# Minibinder substitutions against an MPN domain-containing protein

The target was an MPN domain-containing protein from Phyllobacteriaceae.

Target sequence: MADKDDERGSFGEQPLAVGSAKPPKPHHAGHRDRLRQRFREAGAGALADYELLELLLFRSIPRADTKARAKVLLKKFGSLAEVLGAPEHLLREVEDVGEAAALDLKIVAAAAQRMARGEIKGREILSSWMQVLDYCRAAMAFEDREQFRILFLDKKNALIADEVQQTGTVDHTPVYPREVVRRALELSATAVILVHNHPSGDPTPSRADIEMTKTIIASAKPLGISVHDHIIIGKKAHASMKGLLLI

Starting binder sequence: SDPALILLLIMGALIRVRRENGEPVGEDDEELSEEAYEAAKKDPEARKLFALFVVLISKIMKEQEEQQ

All complexes were modelled, and the binding outcomes drawn from them are predictions, not measurements.

## Binder helix 2 and its flanking helices

The first mutant changed binder glutamate 31 to lysine and glutamate 35 to leucine. Glu31 had paired with target Arg36 but sat near the like-charged Asp33, while Glu35 had touched target Arg36 and paired with Arg40. This variant was predicted to bind the target better, and it became the baseline.

Lys31 formed a salt bridge with target Asp33, despite lying near Arg36. Leu35 rested against target Arg36, Phe39 and Arg40, and binder Glu38 took over the Arg40 bridge. The new charge pairing, the added hydrophobic contact or both may have helped.

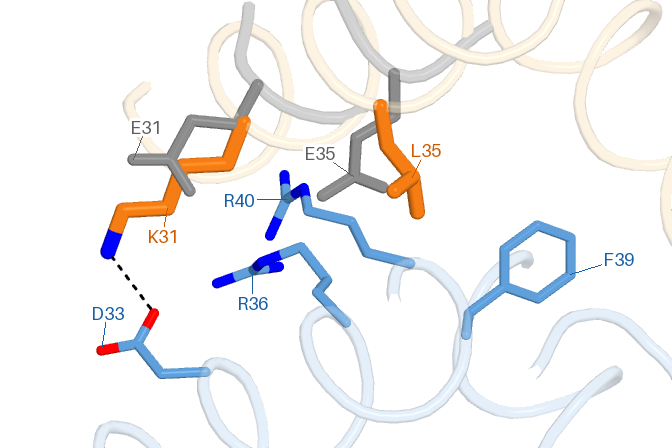
Binder glutamate 31 to lysine and glutamate 35 to leucine (old side chains gray, new orange), with target Asp33, Arg36, Phe39 and Arg40 in blue. Only one of the repeated predictions is pictured each time, with dashes for its possible hydrogen bonds; the text follows the consensus of the predictions, so the two can differ.

Next came glutamate 20 to tyrosine, leucine 35 to tryptophan, valine 55 to tryptophan and methionine 61 to alanine. On the target, Arg137 had grazed binder Glu20, the Phe39 patch had held Leu35, and Ile107 had met Met61. Binder Val55 had nestled among target Ile125, Leu126, Gln131, Asp134 and Tyr135. Versus the baseline, this mutant was predicted to be a far weaker binder. It could not be placed reliably on the target, so crowding by the tryptophans was only a guess.

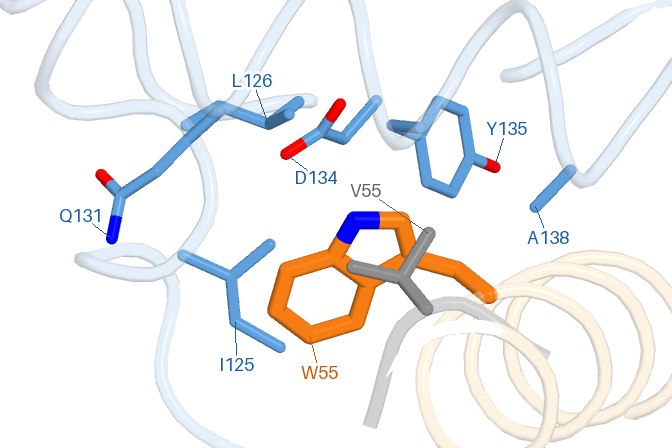
Binder valine 55 to tryptophan, with target Ile125, Leu126 and Tyr135.

Binder arginine 18 to glutamate was paired with valine 54 to tyrosine. Arg18 had bridged to target Asp104 near Arg59, and Val54 had touched target Ala138. The predicted call was greatly reduced binding. Glu18 paired with target Arg59 but faced the negative Asp104, while Tyr54 met target Asp134 and Ala138. Turning the Asp104 bridge into a repulsion was a plausible cause, though not isolated.

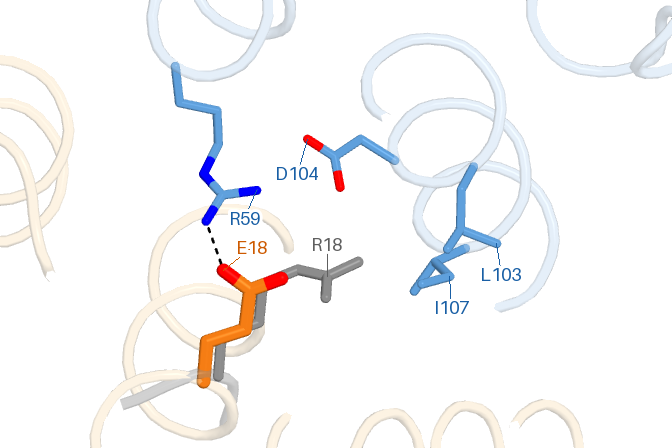
Binder arginine 18 to glutamate, with target Arg59 and Asp104.

Another mutant combined aspartate 2 to asparagine, tyrosine 37 to phenylalanine, phenylalanine 50 to tyrosine and leucine 56 to isoleucine. Binder Asp2 had brushed target Ala44, both rings had touched target Phe142, and Leu56 had met target Ala111 and Arg114. The computed effect was that binding got neither stronger nor weaker. Phe37 added target Ala141, Tyr50 added target Ala138, and Ile56 traded target Arg114 for Ile120 and Ile125. These conservative substitutions apparently gave equivalent packing.

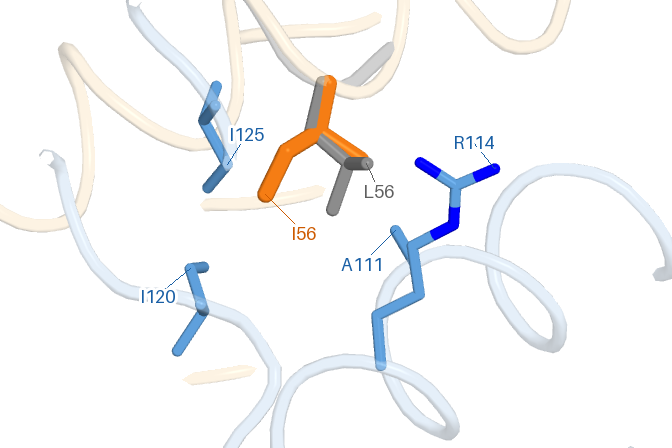
Binder leucine 56 to isoleucine, with target Ala111, Arg114, Ile120 and Ile125.

## Around target Arg36 and Phe39

Binder leucine 14 to phenylalanine came with leucine 35 to isoleucine. Leu14 had lain against target Asp104 and Ile107, and Leu35 against target Arg36, Phe39 and Arg40. Following these substitutions, the complex was predicted to be less stable. Phe14 kept both partners, but Ile35 lost target Arg40. Both sites stayed hydrophobic, so shape probably mattered.

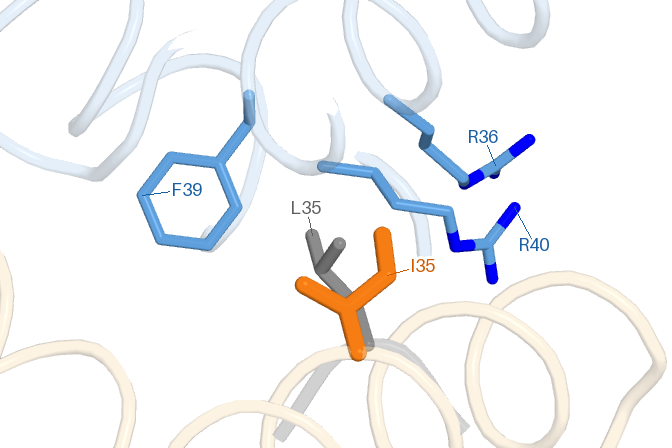
Binder leucine 35 to isoleucine, with target Arg36, Phe39 and Arg40.

Binder leucine 35 to arginine altered the same patch, alongside glutamine 64 to threonine at a glancing contact with target Leu103. The pair was expected to weaken binding. Arg35 hydrogen-bonded to the backbone of target Phe39 and Arg40, but binder Lys31 lost its bridge to target Asp33. Thr64 stayed peripheral. Extra positive charge may have suited this arginine-rich surface poorly.

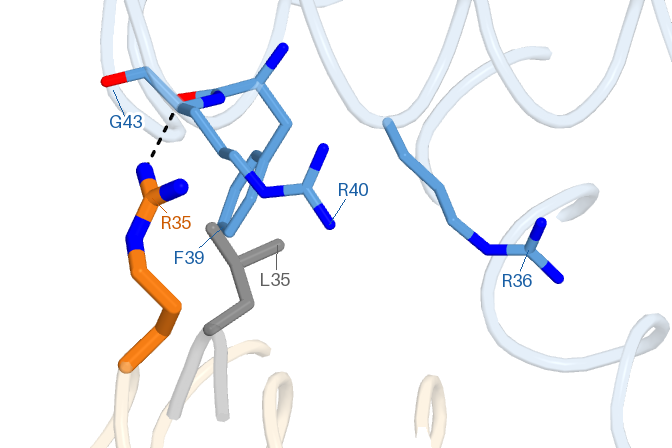
Binder leucine 35 to arginine, with target Arg36, Phe39 and Arg40.

Aspartate 28 to histidine and glutamate 38 to aspartate followed. Binder Asp28 had bridged to target Arg32 and Arg36 and touched Phe58, while Glu38 had paired with target Arg40. The variant was predicted to bind about equally well. His28 hydrogen-bonded to the same two arginines, perhaps offsetting the lost salt bridges, and Asp38 kept its pairing.

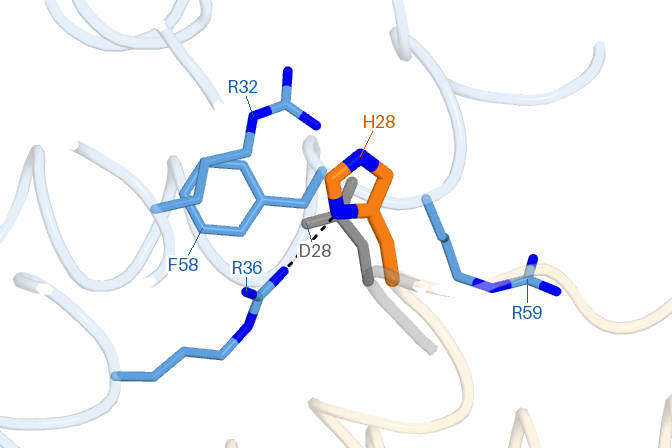
Binder aspartate 28 to histidine, with target Arg32, Arg36 and Phe58.

## Hydrophobic contacts across the binder helices

Binder tyrosine 37 to methionine was combined with leucine 49 to phenylalanine. Tyr37 had touched target Phe142, and Leu49 target Met115 and Ile120. Versus the baseline, this was modelled as an equally good binder. Both replacements kept the same partners, suggesting that these sites accepted more than one hydrophobic shape.

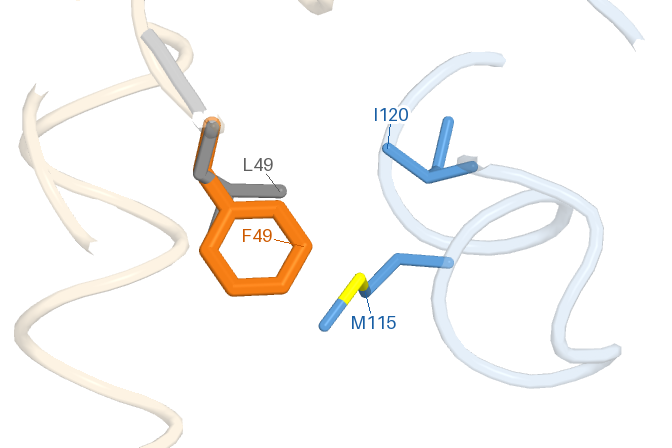
Binder leucine 49 to phenylalanine, with target Met115 and Ile120.

The next mutant carried leucine 35 to tyrosine, leucine 56 to methionine, isoleucine 57 to glutamine and glutamine 64 to valine. These binder residues had respectively met the target's Phe39 patch, Ala111 and Arg114, Ile107, and, faintly, Leu103. The predicted call was reduced binding.

Tyr35 reached target Leu35 and Leu55, and Met56 added target Ile120 and Ile125, but Gln57 only skimmed the surface. Salt bridges from binder Asp28 to target Arg36 and from binder Lys31 to target Asp33 disappeared. The losses may have outweighed the added packing.

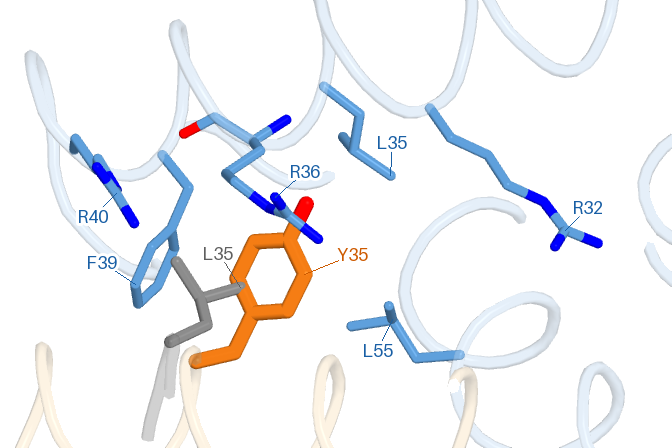
Binder leucine 35 to tyrosine, with target Leu35, Arg36, Phe39 and Leu55.

Binder alanine 4 to proline came with valine 54 to phenylalanine. Ala4 had touched target Phe39, Ala44 and Leu52, and Val54 target Ala138. The expected effect was neither stronger nor weaker binding. Pro4 lost target Phe39, and Phe54 added target Asp134. A ring thus seemed tolerable at position 54, pointing toward Glu18 as the trouble in the earlier Tyr54 mutant.

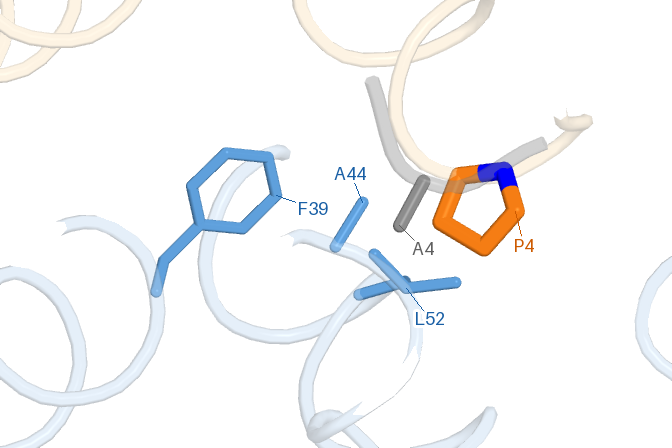
Binder alanine 4 to proline, with target Phe39, Ala44 and Leu52.

## The target surface from Asp104 to Phe142

Isoleucine 10 to leucine, leucine 14 to isoleucine, glutamate 20 to arginine and leucine 52 to glutamate were made together. Binder Ile10 had touched target Val108, Ala111 and Ala112, Leu14 had met target Asp104 and Ile107, and Glu20 had grazed target Arg137. Binder Leu52 had sat among target Ile120, Lys121, Ile125, Leu126 and Tyr135. Following these substitutions, the complex was predicted to be far less stable.

Leu10 kept only target Ala111 and Ile14 only target Ile107, although Arg20 bridged to target Asp134. Glu52 lost target Lys121 and Leu126. Thinner packing and a charge in a mostly hydrophobic pocket probably both hurt.

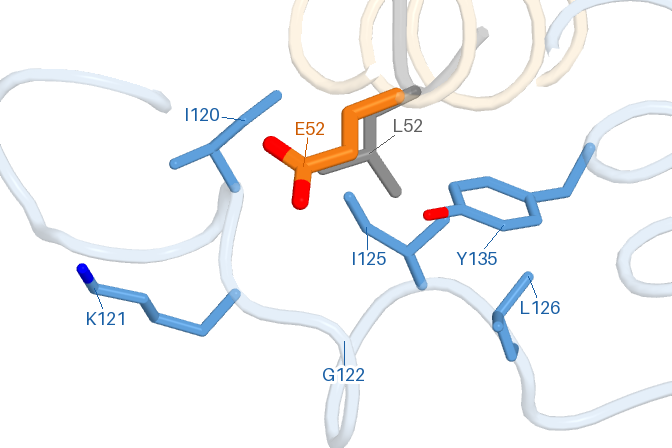
Binder leucine 52 to glutamate, with target Ile120, Ile125, Leu126 and Tyr135.

Binder leucine 52 to glutamate recurred in that pocket, now with arginine 16 to glutamate. Arg16 had touched target Ala138 near the like-charged Arg137. The pair was expected to weaken binding. Glu16 made no lasting contact, and Glu52 retained only target Ile120. The pocket again seemed ill suited to a carboxylate, though Glu16 may have contributed.

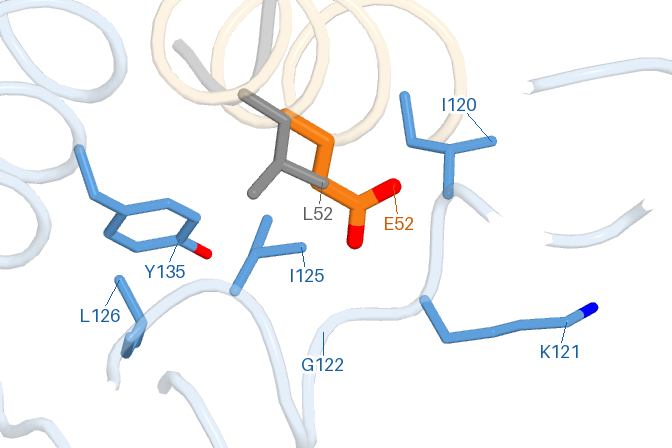
Binder leucine 52 to glutamate, with target Ile120, Lys121, Leu126 and Tyr135.

Phenylalanine 50 to tyrosine and leucine 56 to isoleucine then returned as a pair. Binder Phe50 had touched target Phe142, and Leu56 target Ala111 and Arg114. This variant was predicted to bind about as well as the baseline. Tyr50 shifted to target Ala138, and Ile56 again swapped target Arg114 for Ile120 and Ile125. Binder Ile60 picked up Arg114, perhaps evening the trade.

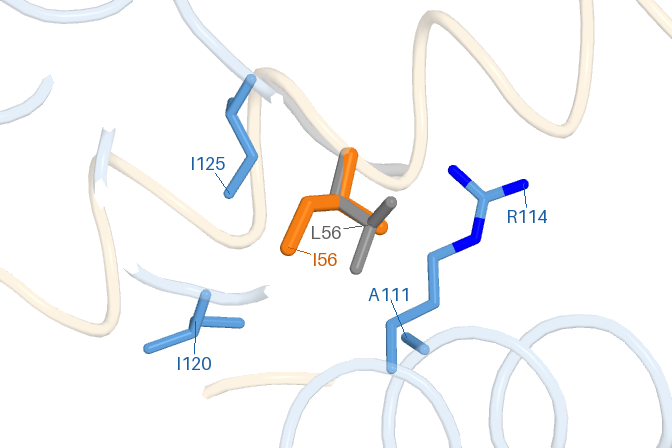
Binder leucine 56 to isoleucine, with target Ala111, Arg114, Ile120 and Ile125.

Another mutant combined leucine 14 to arginine, arginine 18 to glutamine, lysine 31 to tyrosine and alanine 51 to tryptophan. Binder Leu14 had met target Asp104 and Ile107, while Arg18 and Lys31 had bridged to target Asp104 and Asp33, respectively. Ala51 had fitted against target Tyr135, Ala138 and Ala139. Versus the baseline, this was predicted to be a much weaker binder. No dependable arrangement emerged, leaving lost bridges, a buried Arg14 and an oversized Trp51 as conjectures.

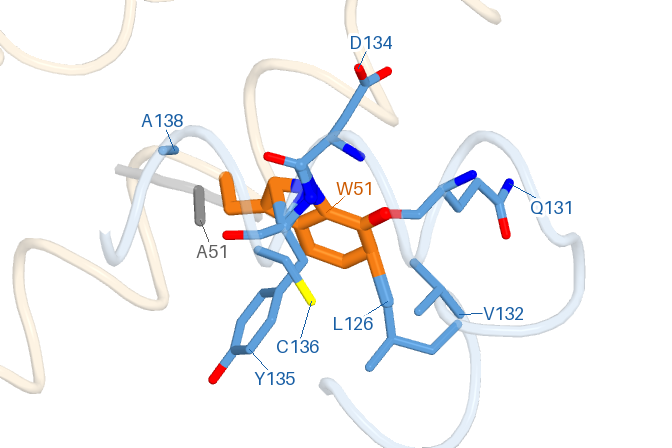
Binder alanine 51 to tryptophan, with target Asp134, Tyr135 and Ala138.

Arginine 16 to phenylalanine came with leucine 32 to threonine, tyrosine 37 to phenylalanine and alanine 40 to phenylalanine. Binder Arg16 had touched target Ala138 near Arg137, Leu32 had brushed target Leu55, and Tyr37 and Ala40 had met target Phe142. The predicted call was enhanced binding, and this mutant became the baseline.

Phe16 covered target Ala138 and Ala141, Phe37 and Phe40 lay against target Phe142, and Thr32 grazed target Arg36. Binder Glu20 gained a bridge to target Arg137. Relieved repulsion and added aromatic packing were plausible reasons, but no substitution was isolated.

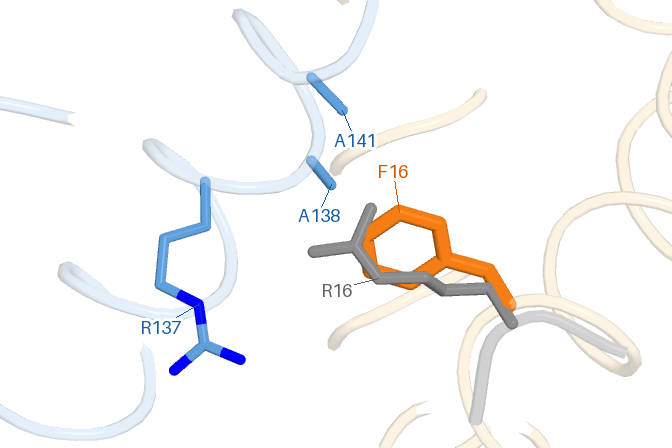
Binder arginine 16 to phenylalanine, with target Arg137, Ala138 and Ala141.

## The whole interface

The best design carried Phe16, Lys31, Thr32, Leu35, Phe37 and Phe40. Its interface was modelled with confidence, and it was predicted to bind far better than the start.

Final binder sequence: SDPALILLLIMGALIFVRRENGEPVGEDDEKTSELAFEAFKKDPEARKLFALFVVLISKIMKEQEEQQ

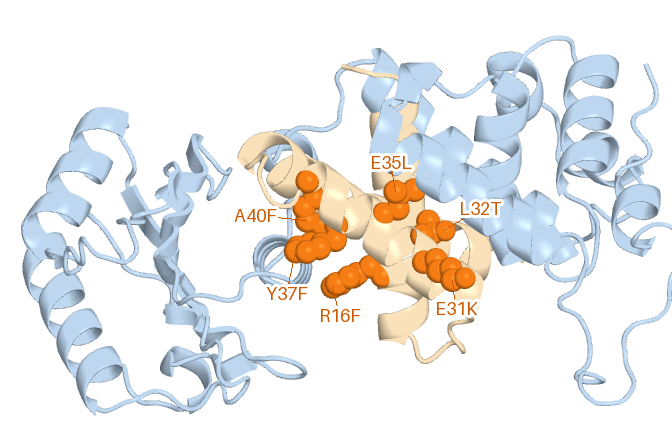
The final complex, with the target pale blue, the binder pale orange and side chains that differ from the start as orange spheres.

The predictions favored a hydrophobic center: binder Ile10, Leu14, Phe53 and Ile57 along target Ile107 to Met115, and binder Ala51, Leu52 and Val55 around target Tyr135. Leucine fared best of the residues tried at binder position 35, and phenylalanines at 16, 37 and 40 suited target Ala138 to Phe142. Around these, the favored design paired binder Arg18 and Lys31 with target aspartates, and binder Glu20, Asp28, Asp29 and Glu38 with target arginines.

Although substitutions always came in groups, the predictions argued against negative charge at binder positions 18 and 52, tryptophan at 51 or 55, and replacing the binder's Leu14 or Leu35.